Researcher: A tryptophan sits on a helix of our target, the type I-E CRISPR-associated protein Cse2/CasB from Gammaproteobacteria, at the site facing an antibody Fv.

The target sequence is: MTYWKLSDDERDKLKSWWVWLDDNCGDRAILRRASSPDDILLSEAFSKFIKQMPATWLSGERIQYTDASMIAAVVARIKVHNEKQSFAKSLAVPSGDKSNHPLSELRFSQLQKSRSEQEFFTRICRAIQLIGGKVNIISITEDMLQWLLEFRQGQARKPQQRLAVRWANDYYANLKN

The starting Fv is: VH: EVQLVESGGGLIQPGGSLRLSCAASGFTISRYGMSWVRQAPGKGLEWVSVIFRVGITLYADSVKGRFTISRDNSKNTLYLQMNSLRAEDTAVYYCARFSFSIGLDVWGQGTTVTVSS VL: DIQLTQSPSFLSASVGDRVTITCRASQGISKYLAWYQQKPGKAPKLLIYAADKLQSGVPSRFSGSGSGTEFTLTISSLQPEDFATYYCLHYYAKQTFGLGTKVEIK

Modelled complex:
């Protein structure tokens, strides 16, 4: 099992869509208000999102629509794209506003140990808010898709390919006391 | 009143480097996206790169890794740093103002880059 | 990446003719398509944006239509100053031009 990876085309389109939201505040607001991935599946905001991604997303061949809607809803909450570090590192060392604090070890553990896709969605949205919204769009997207894969199909045999191990390495190695 | 003026074009050998500038007047470039578009002699328009208002950059595959788009908001100027130039990069280079609402609405007159031995 | 197939590549027409140029996208691009006119030695000029919206200062004989994957530029009655090369542009994500349509006098 290899770690979930976006192609260069997928990366470019996802980032372009996120920038596009800055000029389309109504669509962004709909996505940010979602209480679950399902809330947005019938919305025009989701329809625009999926049409801006590669055709294999639109067909459902690459990604399930509920997973695409989770990505759209979560990524819409990002205030600043941080190209320089992973999502998990941002949980330990958020950059930007000096009022931003690391995600607590308790919340980090609870996020990793989410018992349902809905609980994971709620917790990851909260984590973004608590660290001030400066997040690597690509990294968080790959991590969410990996979490969903592992939640449904089980963890990789090799520990270094498991999401929880990668997150723990990034988070604890960078957590300052 | 709204203007874009490119400069920095010239003759350069393959493998060389060149930096293009695009001076904007009549608007503030930090409030818009900005693109570079090129046109080889006798050929169509080819998008090269964009820098979005928030600083995210995208590149055409043909230039990725060799070209770098940037801007200096204090000078209201867009740049294109071109490294490892090839004969295929020979073109007139235009800068243009970008937004998702209207596309590329304001264009400069272009600056010519010629890459030959 | 999105590809734009523009047709025809060349078009020979007379003053007064109705001219239609087509742009087909390799996947849906919604309404985020623009049309440009370019004359030799000059920068491109924006004619149509958002598939069907006329840019300020552009004559009303120019019109655009389409959505999704199929787009059309129409010149209802060709004028002498309309002999030029026309390009479509997708500008919703990466920016991509069609290969152009050269409109020549018959």
């Amino acid at each position: 099992m290899t770690y979930w990876k976006l192609s260069d085309d997928e990366r470019d389109k996802l980032k372009s869509w996120w920038v596009w939201l800055d000029d389309n505040c109504g669509d962004r607001a709909i996505l940010r208000r979602a209480s679950s991935p399902d809330d947005i599946l019938l919305s025009e905001a989701f329809s625009k999102f999926i049409k801006q991604m590669p055709a294999t997303w639109l067909s459902g061949e690459r990604i399930q629509y509920t997973d695409a809607s989770m990505i759209a809803a979560v990524v819409a909450r990002i205030k600043v794209h941080n190209e320089k570090q992973s999502f998990a590192k941002s949980l330990a060392v958020p950059s930007g506003d000096k009022s931003n604090h690391p995600l607590s070890e308790l919340r980090f553990s609870q996020l990793q140990k989410s018992r349902s896709e809905q609980e994971f969605f709620t917790r990851i949205c909260r984590a973004i808010q608590l660290i001030g919204g400066k997040v690597n769009i690509i990294s968080i997207t790959e991590d969410m898709l990996q979490w969903l894969l592992e939640f449904r199909q089980g963890q990789a045999r090799k520990p270094q390919q498991r999401l929880a191990v990668r997150w723990a390495n990034d988070y604890y190695a960078n957590l300052k006391n | 009143e709204v203007q874009l003026v490119e400069s920095g074009g010239g003759l350069i050998q393959p493998g060389g480097s060149l930096r293009l500038s695009c001076a904007a007047s009549g608007f503030t470039i930090s409030r818009y996206g900005m693109s570079w578009v090129r046109q080889a002699p006798g050929k169509g328009l080819e998008w090269v790169s964009v820098i979005f208002r928030v600083g995210i950059t995208l590149y055409a595959d043909s230039v990725k890794g060799r070209f770098t788009i940037s801007r200096d908001n204090s000078k209201n100027t867009l740049y294109l740093q071109m490294n490892s130039l090839r004969a295929e990069d020979t073109a007139v280079y235009y800068c243009a103002r970008f937004s998702f609402s209207i596309g590329l609405d304001v264009w400069g007159q272009g600056t010519t880059v010629t890459v030959s031995s | 990446d999105i590809q734009l197939t523009q047709s025809p590549s060349f078009l020979s027409a007379s003053v007064g003719d109705r001219v239609t140029i087509t742009c087909r996208a390799s996947q849906g691009i919604s309404k985020y398509l623009a049309w440009y006119q370019q004359k030799p030695g000059k920068a491109p000029k924006l004619l149509i944006y958002a598939a069907d919206k006329l840019q300020s200062g552009v004559p009303s004989r120019f019109s655009g239509s389409g959505s999704g994957t199929e787009f059309t530029l129409t010149i209802s009655s060709l004028q002498p100053e309309d002999f030029a090369t026309y390009y479509c542009l997708h500008y919703y994500a990466k920016q991509t031009f069609g290969l152009g349509t050269k409109v020549e006098i018959k």

Numbering runs sequentially along each chain, without an antibody scheme. How do the two meet?

Modeller: That tryptophan, target W20, touches heavy-chain F100 and light-chain Y32 and Y92. Its neighbour V19 is surrounded by heavy-chain F52, V54, I56 and F100. On either side, target D22 forms a salt bridge with heavy-chain R53, and target D12 with heavy-chain K64 and light-chain K94. All structures and binding outcomes here are predictions, with no measurements behind them. Each mutant is compared with the template, the best design so far.

Researcher: What does light-chain K94R do?

Modeller: It ranks about the same, so the template stays. Arginine keeps the positive charge and the salt bridge to target D12, but not lysine's packing there. Light-chain Y92 also loses its packing on target W20 and its hydrogen bond to Q52, at no evident cost.

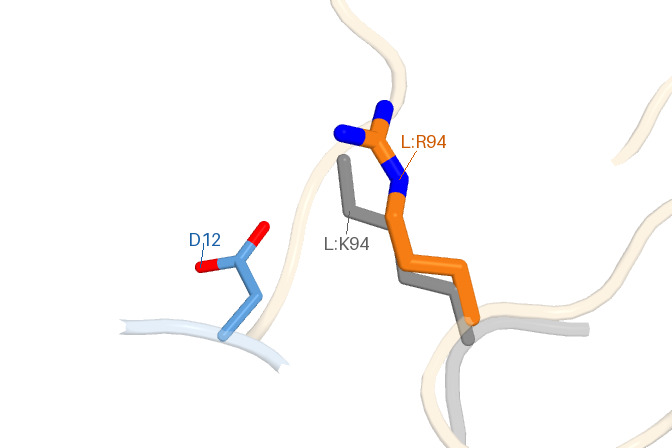
Light-chain K94R beside target D12, with the old side chain gray, the new one orange and the target blue. Throughout, dashed lines are the polar contacts of just the one model drawn; a bond that most other predictions lack is treated as absent in the text.

Researcher: And heavy-chain F52D with F100W?

Modeller: Computed binding goes down sharply, and the Fv has no reliable placement. Both phenylalanines lie against target V19, and F100 also against W20. A charge beside valine or an oversized ring could be responsible, but their effects cannot be separated.

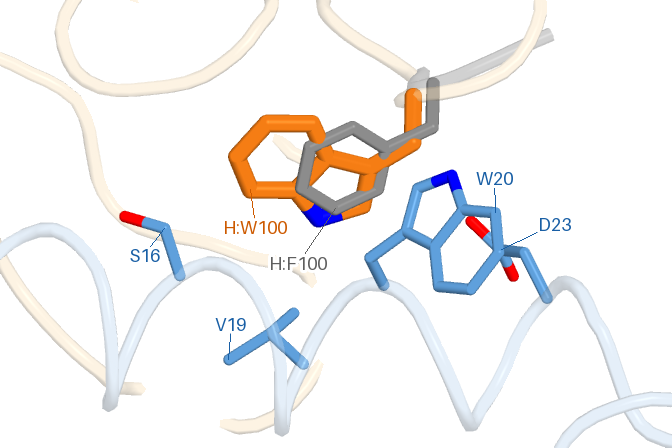
Heavy-chain F100W laid onto the template's pose, near target V19 and W20.

Researcher: What about heavy-chain L58A alone?

Modeller: It is predicted to impair binding severely. Leucine rests against target D12, and with alanine no trustworthy pose emerges. A methyl group is presumably too short to fill that space: even a charged target residue can offer useful packing surface.

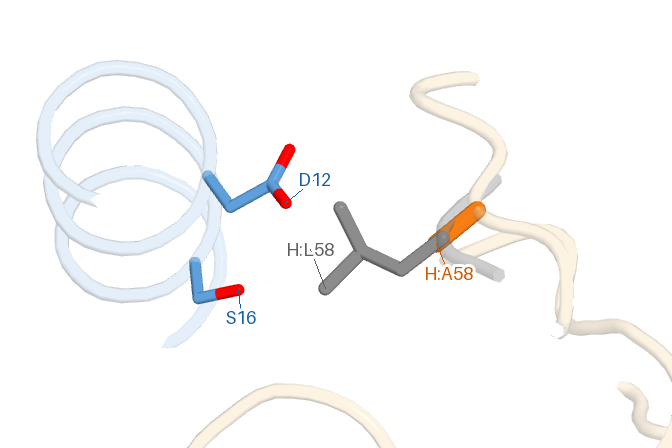
Heavy-chain L58A near target D12 and S16.

Researcher: How does light-chain Y92F fare?

Modeller: It is predicted to bind better and becomes the template. Removing the hydroxyl costs the hydrogen bond to target Q52, but the ring now packs against S16 and W17 as well as W20 and Q52. This spot between tryptophans seems to suit a nonpolar ring, even though heavy-chain K64 loses its salt bridge to target D12.

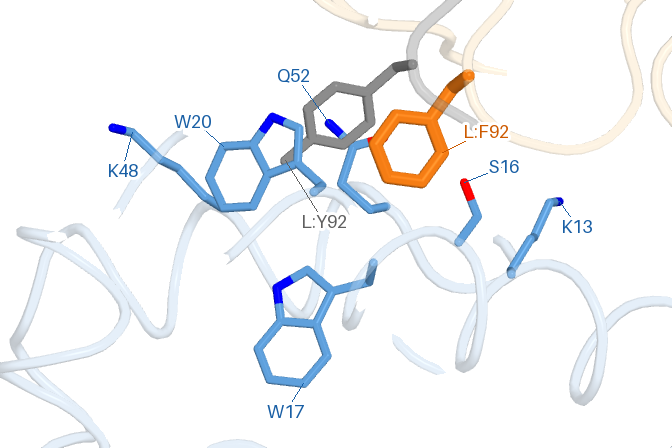
Light-chain Y92F among target S16, W17, W20 and Q52.

Researcher: Suppose heavy-chain F100L comes with light-chain Y32D?

Modeller: That mutant ranks far worse. Leucine still touches target V19 and W20, but aspartate loses tyrosine's hydrogen bond to W20 and finds no lasting partner. The Fv shifts, taking heavy-chain V54 and I56 off target V19 and light-chain F92 off target W20. Removing both rings may leave this hydrophobic patch poorly supported.

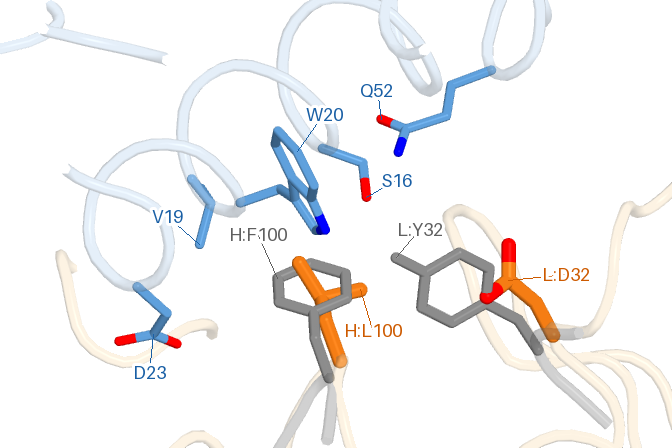
Heavy-chain F100L and light-chain Y32D around target V19 and W20.

Researcher: What happens with light-chain Q27D and A93T?

Modeller: The pair is predicted to be harmful. Position 27 only grazes the target around K13, P54 and A55, before and after. Threonine keeps alanine's contact with target K13 and adds S16, while heavy-chain F52 loses its own contact with that serine. These small changes do not clearly explain the result.

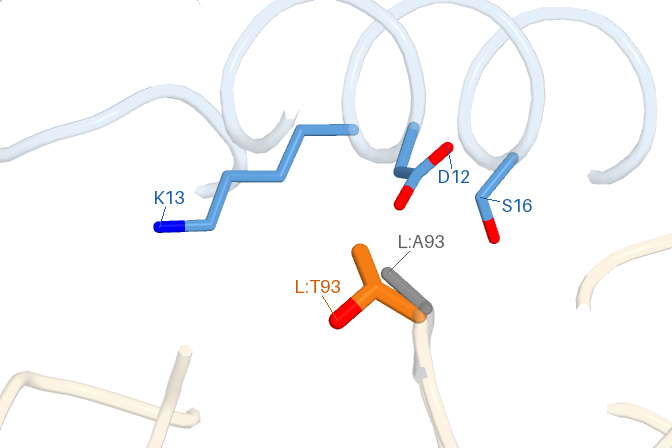
Light-chain A93T near target K13 and S16.

Researcher: And light-chain Y32W together with K94R?

Modeller: Computed binding goes up, and both mutations enter the template. Tryptophan packs against target W20, replacing a hydrogen bond, and arginine adds packing to the salt bridge with target D12. Heavy-chain K64 now pairs with target D8, and light-chain Q27 settles against target A55. Since K94R alone is neutral in the starting design, the broader ring may be the main contributor, though the background differs.

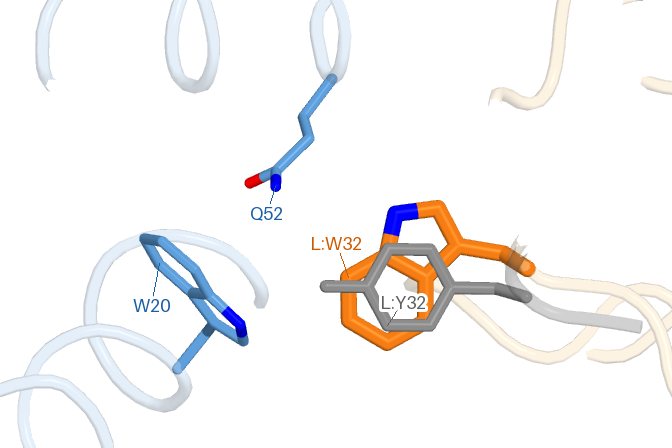
Light-chain Y32W beside target W20 and Q52.

Researcher: What of heavy-chain R53Y with light-chain Q27I?

Modeller: It is predicted to bind much worse. Arginine's salt bridges, which in this template reach both target D22 and D23, give way to a hydrogen bond with D22, and the pose moves. Isoleucine touches target A55 as glutamine does. Losing the positive charge opposite the acidic pair is the likelier cause, though it is not isolated.

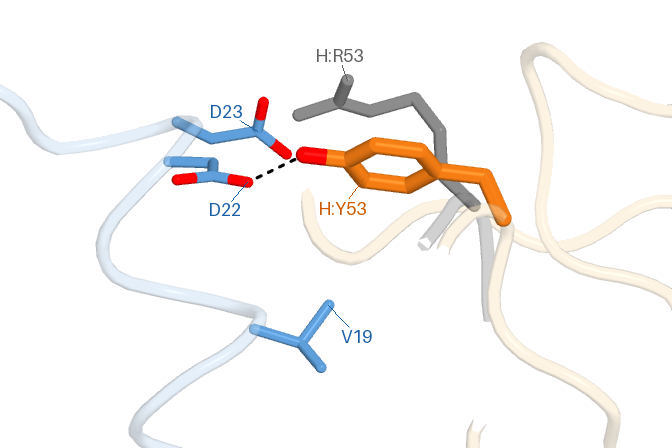
Heavy-chain R53Y facing target D22 and D23.

Researcher: How about heavy-chain I56W with light-chain W32F, F92N and R94N?

Modeller: Together they are predicted to be very harmful, leaving the pose uncertain. In the template, the isoleucine fits among target K15, W18, V19 and H81, where tryptophan may be too bulky. The light-chain mutations also shrink the ring at target W20, remove the ring beside W17 and delete the charge facing D12.

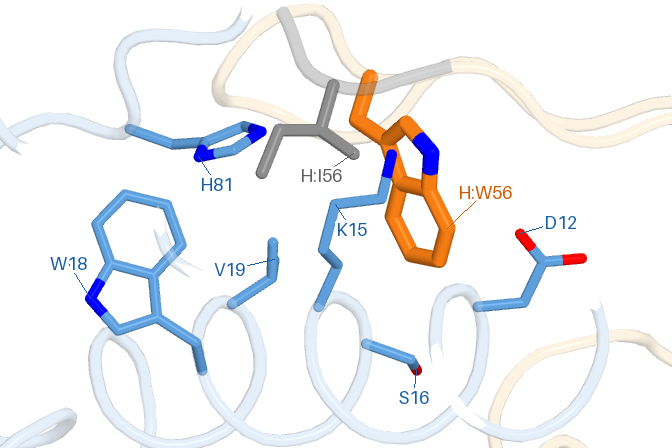
Heavy-chain I56W among target K15, W18, V19 and H81.

Researcher: What comes of heavy-chain F52Y, R53K and I102H with light-chain S30T?

Modeller: The set is predicted to improve binding, and all four carry forward. Tyrosine retains the packing on target S16 and V19 and adds a hydrogen bond to S16. Lysine preserves the salt bridges to target D22 and D23, and threonine reaches target K51, where serine has no steady contact. Heavy-chain position 102 has no regular partner either way.

Light-chain Q27 gains a hydrogen bond to the backbone of target A55, while light-chain A93 loses a backbone hydrogen bond with target S16. The tyrosine hydroxyl and threonine packing are plausible contributors, but neither is tested alone.

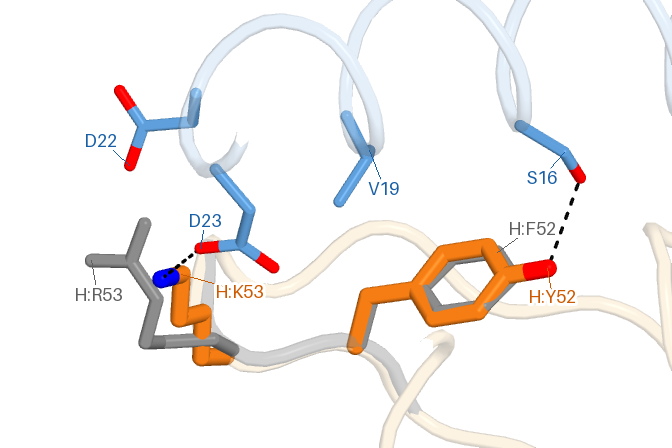
Heavy-chain F52Y and R53K near target S16, V19, D22 and D23.

Researcher: And heavy-chain R31S and S101K with light-chain T30G and K31D?

Modeller: They are predicted to be harmless but bring no gain, so the template stands. Of these positions, only light-chain T30 steadily touches the target, at K51, and glycine gives that up. Heavy-chain K53 loses its bridge to target D22, and light-chain Q27 its hydrogen bond to target A55. Those contacts appear dispensable in this setting.

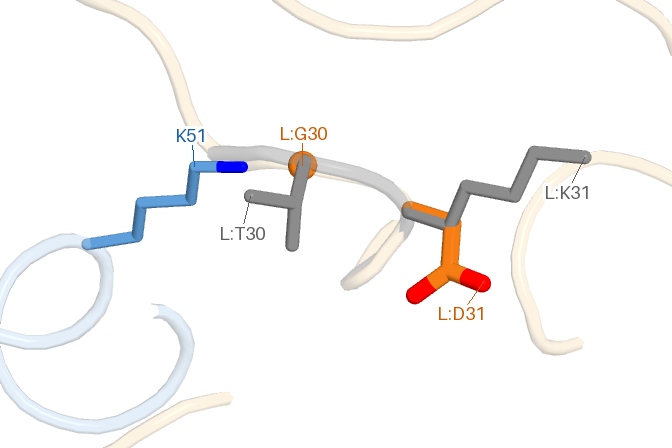
Light-chain T30G and K31D near target K51.

Researcher: What about heavy-chain Y52F and K53R with light-chain K31N and R94K?

Modeller: This mutant ranks worse. Phenylalanine drops the hydrogen bond to target S16, and light-chain K94 keeps the bridge to target D12 without the packing. Heavy-chain R53 holds both its acidic partners, and light-chain position 31 still lacks a steady contact. Among other changes, heavy-chain K64 loses target D8 and heavy-chain F100 loses target S16, although light-chain A93 regains its backbone hydrogen bond. This fits a benefit from the tyrosine hydroxyl or the light-chain arginine without distinguishing them.

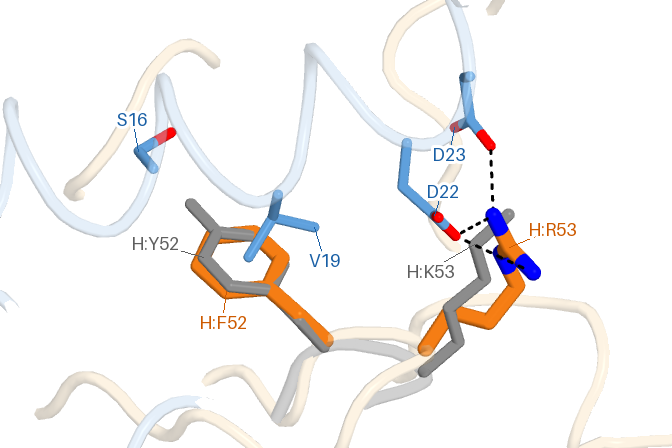
Heavy-chain Y52F and K53R near target S16, V19, D22 and D23.

Researcher: How do heavy-chain Y52T and I56K fare with light-chain Q27E and F92T?

Modeller: Computed binding goes down steeply, with no dependable pose to inspect. The threonines replace rings that cover target S16, W17, V19 and Q52, and glutamate alters the partner of target A55. Lysine would also bring a positive charge beside target K15 and hydrophobic W18. Any of these could contribute.

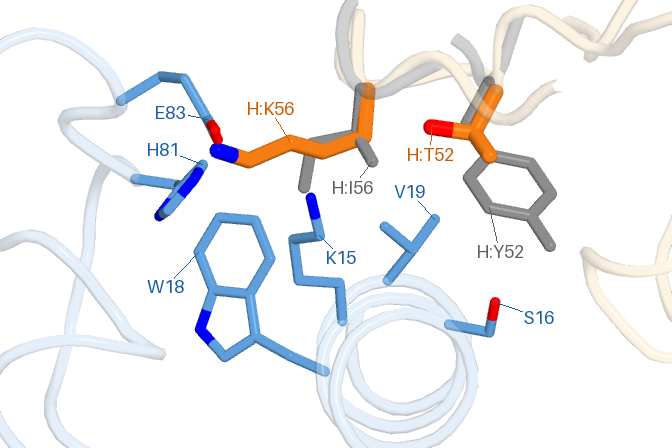
Heavy-chain I56K and Y52T laid onto the template's pose, near target K15, S16, W18 and V19.

Researcher: And heavy-chain Y52S with L58F?

Modeller: These are predicted to impair binding greatly. Serine still touches target V19 but loses tyrosine's packing and hydrogen bond at S16. Phenylalanine keeps leucine's contact with target D12 and adds S16, while heavy-chain F100 loses that serine and heavy-chain K64 loses target D8. Perhaps the hydroxyl needs a ring to carry it far enough, or the larger residue at 58 crowds its neighbours.

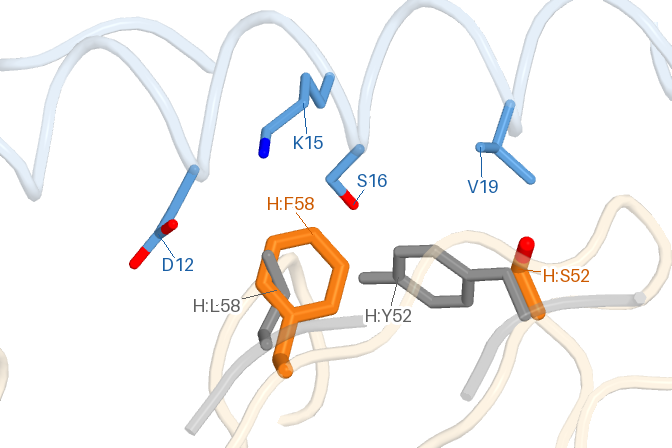
Heavy-chain L58F and Y52S near target D12, S16 and V19.

Researcher: What does light-chain R94G do by itself?

Modeller: It ranks far worse. The salt bridge and packing with target D12 vanish, and glycine merely brushes S16. Light-chain Q27 also loses its hydrogen bond to target A55. Since lysine and arginine both serve here, a long positive side chain seems important, though glycine may also loosen the loop.

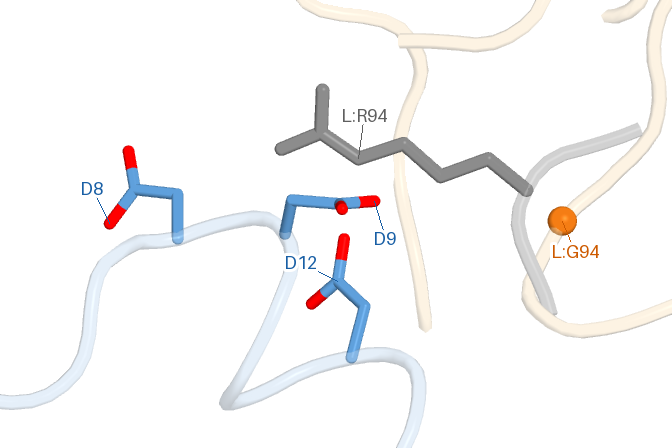
Light-chain R94G facing target D8, D9 and D12.

Researcher: Suppose heavy-chain Y52H, V54L and F100A accompany light-chain F92L?

Modeller: The mutant is predicted to bind far worse and cannot be placed with confidence. All three heavy-chain residues contact target V19 in the template, and light-chain F92 covers target S16, W17 and Q52. Losing so much aromatic surface probably undermines the fit, but no single mutation can be blamed.

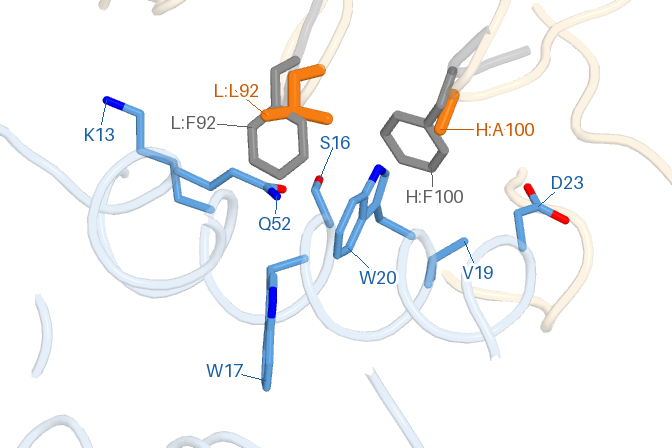
Light-chain F92L and heavy-chain F100A near target S16, W17, V19 and W20.

Researcher: And heavy-chain Y52Q, K53T and L58N with light-chain Q27L?

Modeller: They are predicted to be strongly harmful, and the docking is unresolved. The heavy chain gives up its ring against target S16 and V19, its charge opposite D22 and D23, and its nonpolar contact with D12. The new light-chain leucine has no side-chain donor for target A55. These losses may add up.

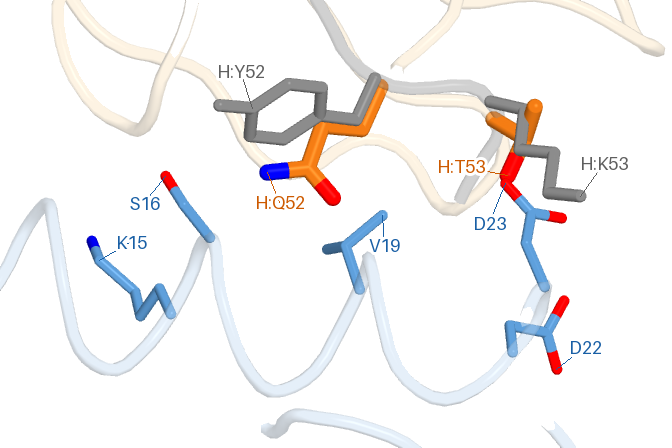
Heavy-chain Y52Q and K53T laid onto the template's pose, near target S16, V19, D22 and D23.

Researcher: Which design comes out best overall?

Modeller: The one carrying heavy-chain F52Y, R53K and I102H and light-chain S30T, Y32W, Y92F and K94R. It ranks far better than the start, with a confidently predicted interface.

Its sequence is: VH: EVQLVESGGGLIQPGGSLRLSCAASGFTISRYGMSWVRQAPGKGLEWVSVIYKVGITLYADSVKGRFTISRDNSKNTLYLQMNSLRAEDTAVYYCARFSFSHGLDVWGQGTTVTVSS VL: DIQLTQSPSFLSASVGDRVTITCRASQGITKWLAWYQQKPGKAPKLLIYAADKLQSGVPSRFSGSGSGTEFTLTISSLQPEDFATYYCLHYFARQTFGLGTKVEIK

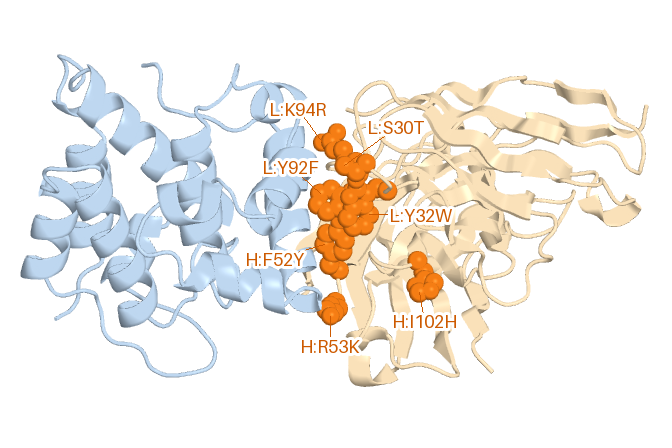
The final complex, with the target pale blue, the binder pale orange and side chains that differ from the start as orange spheres.

Researcher: So what does this target want from a binder?

Modeller: The predictions favor aromatic and aliphatic cover over target S16, W17, V19 and W20, with positive charges on both flanks. Single mutations give the clearest evidence: phenylalanine over tyrosine at light-chain 92, leucine over alanine at heavy-chain 58, and a long positive side chain at light-chain 94, facing target D12.

Combined mutations suggest tryptophan at light-chain 32 against target W20. On the heavy chain, they point to tyrosine at 52 for target S16, lysine or arginine at 53 for target D22 and D23, and keeping V54, I56 and F100 around target V19. Heavy-chain 31 and 101 and light-chain 30 and 31 appear tolerant.

The predictions argue against replacing the central rings with small or polar residues, putting charge or extra bulk into the heavy-chain cluster around target V19, and removing the positive charge at heavy-chain 53 or light-chain 94.